# Varying an antibody Fv against SepF

The target is the cell division protein SepF from Actinomycetes: MSSPVRLPAEQEPYREPAVEPSRTADINRIIFITPKTFNEARSIGENFRDGFPVIINLSFMEHDHARRVVDFASGLIFGLNGSIEKVDNGVFLLSPHNVRVTTEDKQRIAEGFYNQS

The starting Fv, numbered sequentially along each chain, is: VH: EVQLVQSGAEVKKPGASVKVSCKASGYTFPLETIHWVRQAPGQGLEWIGGIDPEEGLAKYRQKFQGRVTMTADTSTSTVYMELSSLRSEDTAVYYCARRTPEIVGGSLFMALAVWGQGTLVTVSS VL: DVQVTQSPSSLSASVGDRVTITCRSSQSYDSPFLNAEYSWYLHKPGKAPQLLIYEASLRASGVPDRFSGSGSGTDFTLTISSLQPEDFATYYCMQEQLGSLTFGQGTKVEIK

A model of the two together, with the target as the first chain:
């Protein structure tokens, strides 16, 4: 065991980790994007970074392009501590850090409640 | 509840076109793809394609590419499937269909459970 | 295009029999987000197809528990544990991938 050489200023006894509570998303502020080209991934990232949940519909993309968008979204999620989940075949919900979209809201989206506004 | 109501039976000659309509009620139209599926006599079910009525985007099975066009009129909640250059093997019952949400154990799933009544298209000389 | 093959193409059975129908896809997918999804339909002449099973194993609303689905990857199975008189029909598996649908060729279940 080596003898420590210590500068006098940096002793901190202990701090507890912070835990952020989750919040329910406002369904009226969910962004819908149906990308036609991979270039539209920028819009996904910008909206997600701005704190909006984003729904992406990949059903009309070629499989290889859809995989690239999912890989991009996965990296975005990892980097910003968010989540991604499948809500329909080829349709994904990206949720920002500590934001939750309820199952009831997912059902309303799938039933098309926003289609009537 | 969602219902899909299709236009009536059609009789066409080879080389003509047919346009079948599918009207949605129950206020779910714009976000869900409407699929078209047919069954020729003595044959199985065959997917033709699908249209996203909100975006106006369509995807067709390769076999029908170039002969099929799907369109939507969101103001009347109606989609259309037009098949051109008709042949006798196009004689079939044509269905439109869409998904509905299902809740199982607190989780949301989508099931392709809503079908129109079918439209018989007969192609004969 | 994806190919989906059912087996058998037809079978004869009696009321009370256990019936098994298999479905095989020509393609498999290695992404948990882009996996194909499988469903099963019952179809009788003059009627629209009726959904029985979705997501490979979930029964649709109102479908009796004698119908069950299982499988993963490229191989999927519909089982009718005790065939009833109303079950004589043609059965289709259907694969969905990124909004494209592919039906199997069908399995006709006939009374023996």
């Amino acid at each position: 065991m080596s003898s420590p050489v210590r500068l006098p200023a940096e002793q901190e006894p202990y701090r507890e980790p912070a835990v952020e509570p989750s919040r329910t998303a406002d369904i009226n502020r969910i962004i819908f994007i149906t990308p036609k080209t991979f270039n539209e991934a920028r819009s996904i990232g910008e909206n997600f970074r701005d704190g909006f949940p984003v729904i992406i519909n990949l059903s009309f993309m070629e499989h290889d392009h859809a995989r690239r968008v999912v890989d991009f979204a996965s990296g975005l999620i990892f980097g910003l501590n968010g989540s991604i989940e499948k809500v329909d075949n080829g349709v994904f919900l990206l949720s920002p850090h500590n934001v939750r979209v309820t199952t009831e809201d997912k059902q309303r989206i799938a039933e098309g409640f926003y289609n009537q506004s | 509840e969602v219902q899909l109501v299709q236009s009536g039976a059609e009789v066409k000659k080879p080389g003509a076109s047919v346009k079948v309509s599918c009207k949605a009620s129950g206020y779910t139209f714009p976000l869900e793809t409407i699929h078209w599926v047919r069954q020729a006599p003595g044959q199985g079910l065959e997917w033709i394609g699908g249209i996203d009525p909100e975006e106006g985007l369509a995807k067709y099975r390769q076999k029908f590419q170039g002969r099929v066009t799907m369109t939507a009129d969101t103001s009347t909640s109606t989609v259309y499937m037009e098949l051109s250059s008709l042949r006798s093997e196009d004689t079939a019952v044509y269905y439109c269909a869409r998904r509905t949400p299902e809740i199982v154990g607190g989780s949301l799933f989508m099931a392709l459970a809503v079908w129109g009544q079918g439209t018989l298209v007969t192609v004969s000389s | 295009d994806v190919q989906v093959t059912q087996s058998p193409s037809s079978l004869s059975a009696s009321v009370g029999d256990r019936v098994t129908i298999t479905c095989r896809s020509s393609q498999s997918y290695d992404s948990p987000f882009l996996n194909a999804e499988y469903s099963w339909y019952l179809h009788k002449p003059g009627k629209a197809p009726q959904l029985l099973i979705y997501e490979a194993s979930l029964r649709a609303s109102g479908v009796p528990d004698r119908f069950s689905g299982s499988g993963s990857g490229t191989d999927f199975t519909l089982t009718i544990s005790s065939l009833q008189p109303e079950d004589f029909a043609t059965y289709y598996c259907m694969q969905e991938q990124l909004g494209s649908l592919t039906f199997g060729q069908g399995t006709k279940v006939e009374i023996k």

All structures and binding changes here are computed predictions, not measurements.

## Around SepF Phe60 and Lys86

The first mutant carries heavy L57Q, and binding is predicted to suffer. Heavy Leu57 rests against target Lys36 and Phe60, whereas the glutamine cannot be placed reliably. A polar amide is probably a poor substitute for leucine beside an aromatic ring.

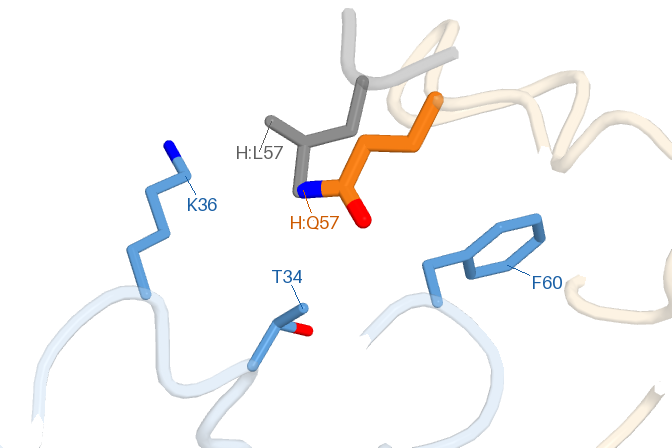
Heavy L57Q is shown with the old side chain in gray, the new one in orange, and target Thr34, Lys36 and Phe60 in blue. Here and below, any dashes link polar atoms that lie close in one sampled model; the text counts only contacts that most of the models share.

With light E37H in place, the Fv is expected to bind less well. Light Glu37 forms a salt bridge with target Lys86 and a hydrogen bond with target Asn89. The histidine's position is uncertain, but its bulky ring may fit poorly between these polar partners.

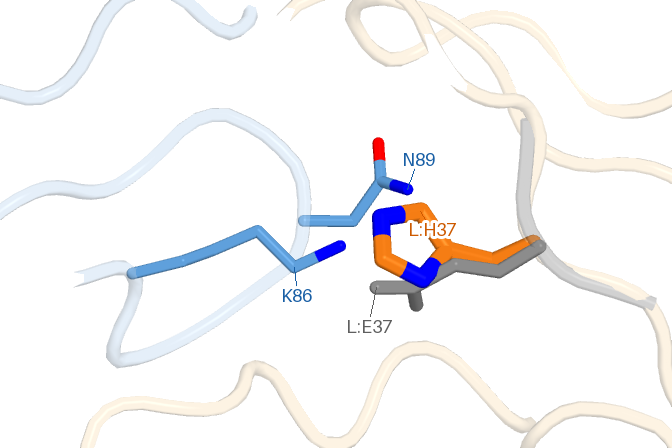
Light E37H is laid onto the earlier pose beside target Lys86 and Asn89.

Heavy K59W is predicted to be weaker than the parent sequence, meaning the best design so far, which is still the starting Fv. Heavy Lys59 hydrogen-bonds to the backbone of target Ser59 and lies against target Phe60. Tryptophan finds no clear placement, perhaps because a rigid ring cannot copy lysine's flexible reach.

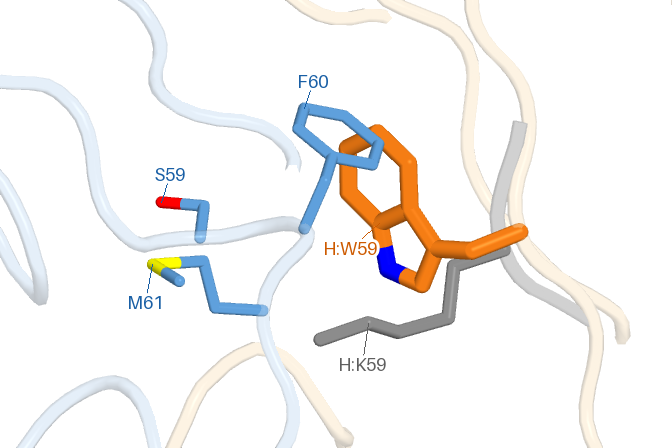
Heavy K59W is laid onto the earlier pose beside target Ser59, Phe60 and Met61.

## The helix bearing SepF His63

Taken together, light S31H + Q97Y strongly favor predicted binding. Light Ser31 has no stable contact, while histidine there leans on target Arg67 and hydrogen-bonds to target Asp71. Light Tyr97 keeps the glutamine's hydrogen bond to target His63 and adds packing against it. The Fv also shifts, bringing heavy Pro30 and Leu31 onto target Phe32 and taking light Tyr29 off target His63. Neither substitution can be credited alone, and both enter the parent sequence.

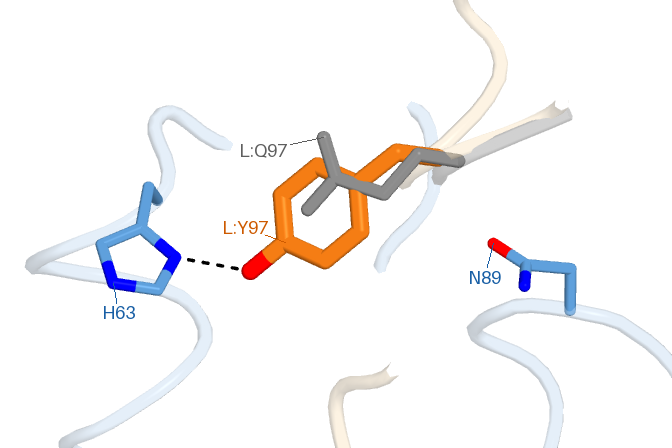
Light Q97Y is shown with target His63 and Asn89.

Between the heavy L108E + light L34K mutant and the parent sequence, the parent is by far the better predicted binder. Heavy Leu108 touches target Val87, Lys106 and Ala110, and light Leu34 sits among target Ala66, Arg67, Val70 and Phe92. Neither replacement can be positioned with confidence. Burying charge on these largely nonpolar surfaces is probably costly, though either substitution could dominate the loss.

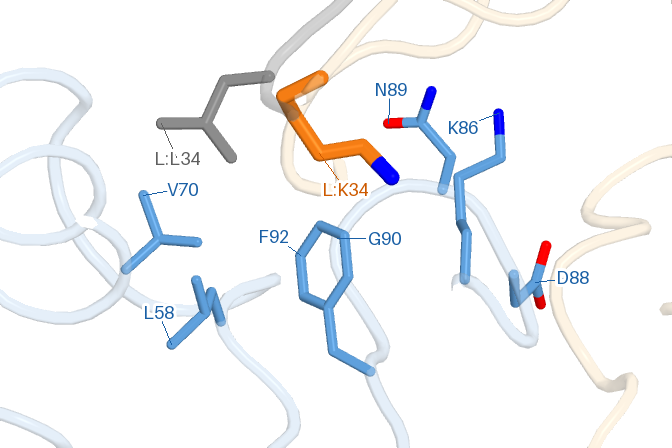
Light L34K is laid onto the earlier pose among target residues including Leu58, Val70 and Phe92.

## The strand bearing SepF Lys86 and Asp88

The sequence containing heavy R99K is modelled to bind more tightly. Arginine and lysine both touch target Asp88 and form a salt bridge with it, while heavy Leu108 loses contact with target Ala110. These contacts do not explain the gain. Heavy Lys99 is carried forward.

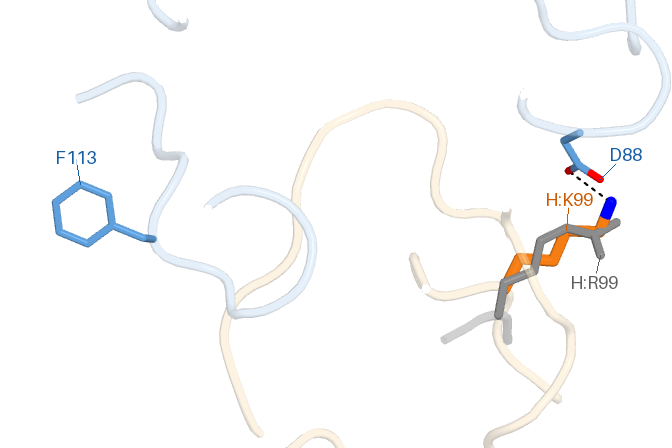
Heavy R99K is shown with target Asp88 and Phe113.

Next comes heavy S107R + light E37D, and predicted binding improves. Heavy Ser107 only grazes the target, whereas arginine hydrogen-bonds to the backbone of target Lys86. Light Asp37 keeps the salt bridge to that lysine and restores a hydrogen bond to target Asn89 that the glutamate no longer makes. It lies near the like-charged target Asp88, but a similar repulsion involving light Glu55 disappears. The added hydrogen bonds may account for the gain, and both substitutions join the parent sequence.

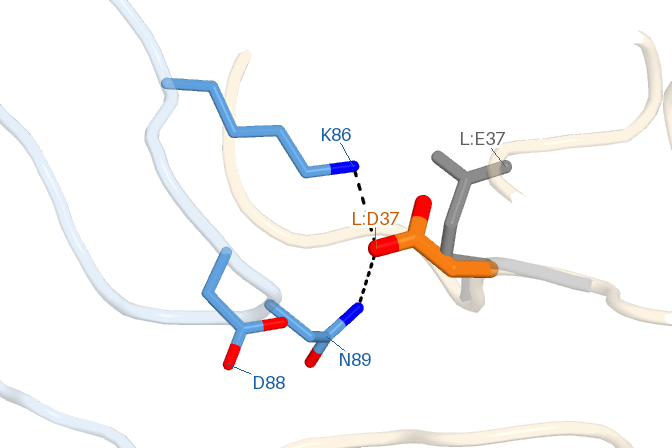
Light E37D is shown with target Lys86, Asp88 and Asn89.

## SepF Ser59, Phe32 and neighboring surfaces

As a pair, light Y97L + G99T appear neutral in the prediction. Light Leu97 still touches target His63 but loses the hydrogen bond. Light Thr99 adds hydrogen bonds to target Ser59, which glycine hardly reaches, and contact with target Phe60. Gains and losses may cancel, and the parent sequence stays.

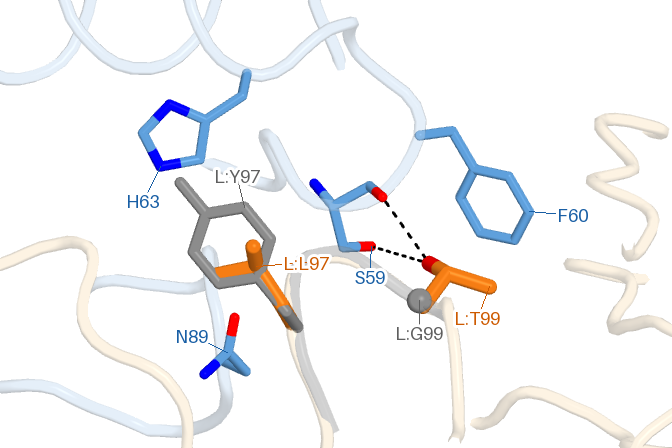
Light Y97L + G99T is shown with target Ser59, Phe60, His63 and Asn89.

Of heavy L31Y + D52W and the parent sequence, neither is predicted to bind better. Heavy Tyr31 keeps the leucine's contacts with target Phe32 and Val91, packs more widely, and hydrogen-bonds to the backbone of target Ile33 and Ile55. Heavy Trp52 trades a hydrogen bond to target Asn57 for broader packing. More contact need not mean a better design, and the pair is set aside.

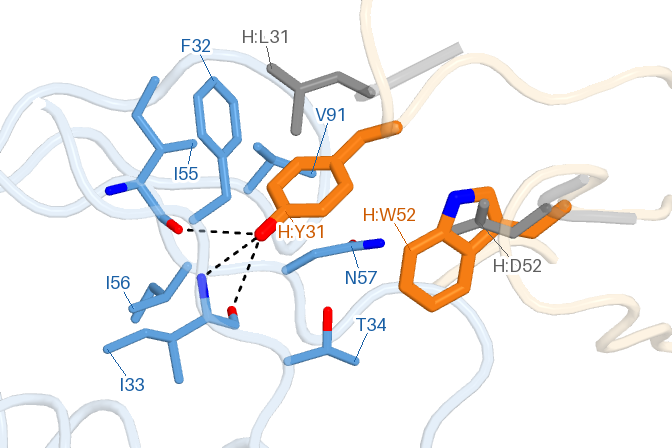
Heavy L31Y + D52W is shown with target residues including Phe32, Ile33, Ile55 and Asn57.

The sequence containing light F33L is computed to bind about as tightly as its parent. Leucine retains contact with target Val70 and Phe92 but loses target Ile84. The aromatic ring seems dispensable, although the parent sequence keeps it.

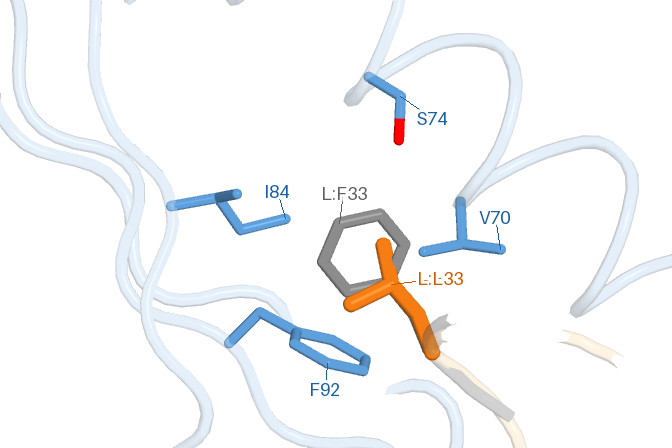
Light F33L is shown with target Val70, Ser74, Ile84 and Phe92.

## Heavy CDR3 and the SepF helices

The Fv is changed by heavy G50I + P101V, with no net predicted effect. Heavy Ile50 reaches target Phe60, which glycine only brushes, and heavy Val101 meets target Ala110 as proline does. The extra nonpolar contact seems to add little, and neither substitution is kept.

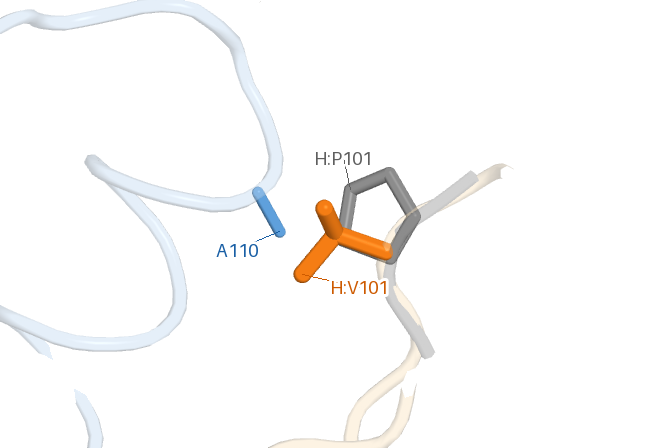
Heavy P101V is shown with target Ala110.

With heavy P101L + L108F in place, binding is expected to stay about the same. Heavy Leu101 still meets target Ala110, and heavy Phe108 extends to target Ile109. However, heavy Arg107 and Met110 lose their hydrogen bonds to the backbone of target Lys86 and Val87, possibly offsetting the added packing. The parent sequence stands.

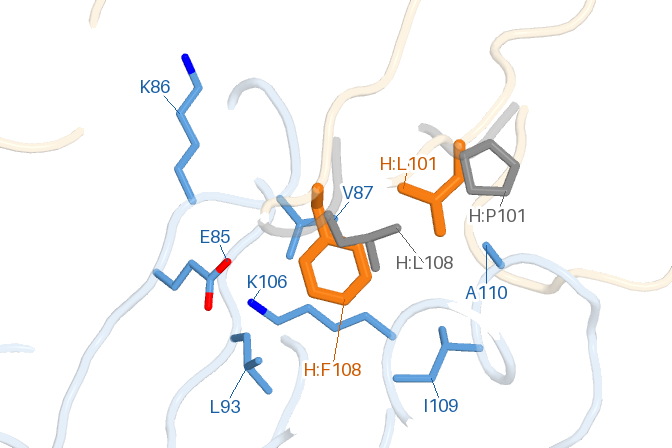
Heavy P101L + L108F is shown with target residues including Val87, Lys106, Ile109 and Ala110.

Against the parent sequence, heavy I103Y + light H31R is predicted to be weaker. Heavy Tyr103 keeps the isoleucine's contact with target Gln107 but loses target Lys106, as does the backbone of heavy Gly106. Light Arg31 gains a salt bridge to target Asp71 while placing positive charge beside target Arg67. Either the repulsion or the lost contacts could be responsible, and the pair is dropped.

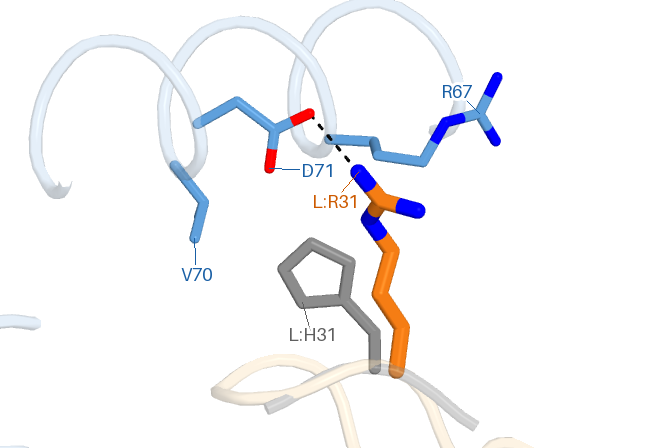
Light H31R is shown with target Arg67, Val70 and Asp71.

## Acidic side chains and heavy CDR1

Together, heavy E55V + light E96D appear neutral for modelled binding and are not kept. Heavy Val55 gives up a salt bridge to target Lys36, suggesting that this ion pair is not essential. Light Asp96, like glutamate, hydrogen-bonds to target Asn89 through its own backbone and remains near the negative target Asp88.

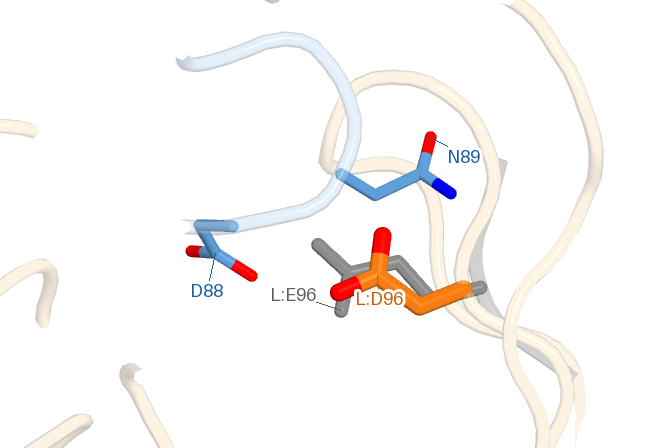
Light E96D is shown with target Asp88 and Asn89.

Between heavy F29S + light F33L and the parent sequence, the prediction prefers neither. Heavy Ser29 exchanges packing against target Tyr114 for a hydrogen bond to the backbone of target Ile109, and light Leu33 again loses target Ile84. Since light F33L is neutral alone, the heavy substitution is probably an even trade. The parent sequence is retained.

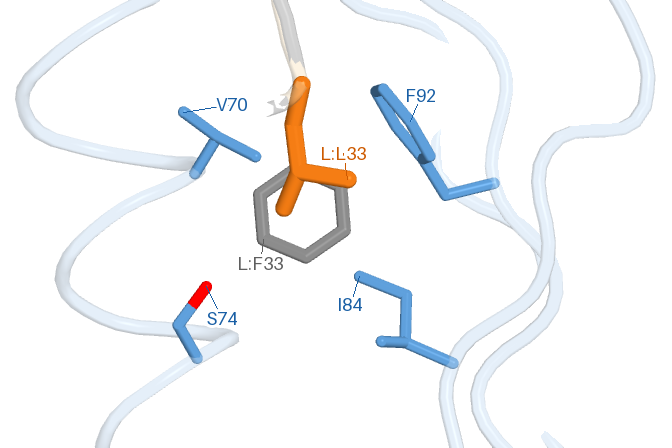
Light F33L is shown beside target Val70, Ser74, Ile84 and Phe92.

The sequence containing heavy Y27Q + light D37S has essentially unchanged predicted affinity. Heavy Gln27 reaches target Glu111 and Gly112, where tyrosine makes no lasting contact. Light Ser37 replaces the salt bridge to target Lys86 with a hydrogen bond and keeps the one to target Asn89, while heavy Arg107 gains a salt bridge to target Glu85. These changes may balance, and the pair is not adopted.

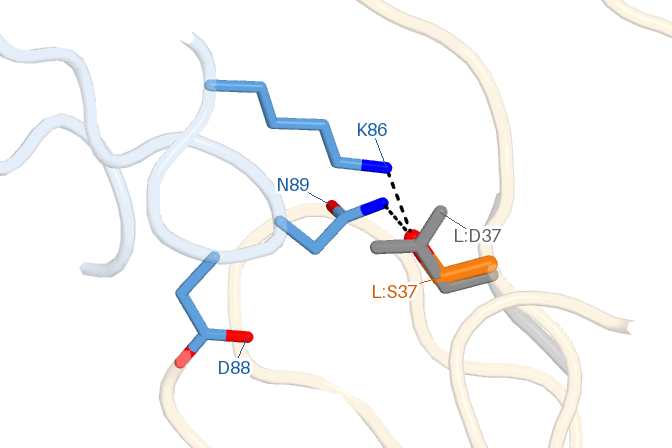
Light D37S is shown with target Lys86, Asp88 and Asn89.

## The whole interface

The best design carries heavy R99K + S107R and light S31H + E37D + Q97Y, and is predicted to bind far better than the starting Fv, with a confidently modelled interface.

Its sequence is: VH: EVQLVQSGAEVKKPGASVKVSCKASGYTFPLETIHWVRQAPGQGLEWIGGIDPEEGLAKYRQKFQGRVTMTADTSTSTVYMELSSLRSEDTAVYYCARKTPEIVGGRLFMALAVWGQGTLVTVSS VL: DVQVTQSPSSLSASVGDRVTITCRSSQSYDHPFLNADYSWYLHKPGKAPQLLIYEASLRASGVPDRFSGSGSGTDFTLTISSLQPEDFATYYCMQEYLGSLTFGQGTKVEIK

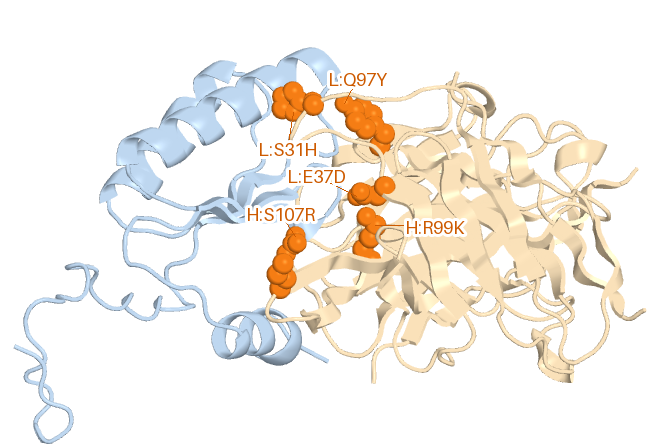
The final complex shows SepF in pale blue and the Fv in pale orange, with side chains that differ from the start as orange spheres.

The predictions favor nonpolar side chains on SepF's hydrophobic patches: heavy Leu57 at target Phe60, light Leu34 at target Val70 and Phe92, and heavy Leu108 at target Val87, the last two judged jointly. Light position 33 accepts phenylalanine or leucine. Along the helix from target His63 to Asp71, the favored pair is light His31 and Tyr97, rings that both pack and hydrogen-bond.

Among polar contacts, the predictions favor heavy Lys59 at target Ser59, heavy Lys99 at target Asp88, and heavy Arg107 together with a short polar side chain at light position 37 around target Lys86 and Asn89. They disfavor polar or charged replacements for those leucines, and rings at heavy position 59 or light position 37. Positive charge beside target Arg67 may also be worth avoiding, and simply enlarging side chains to add contact brings no predicted gain.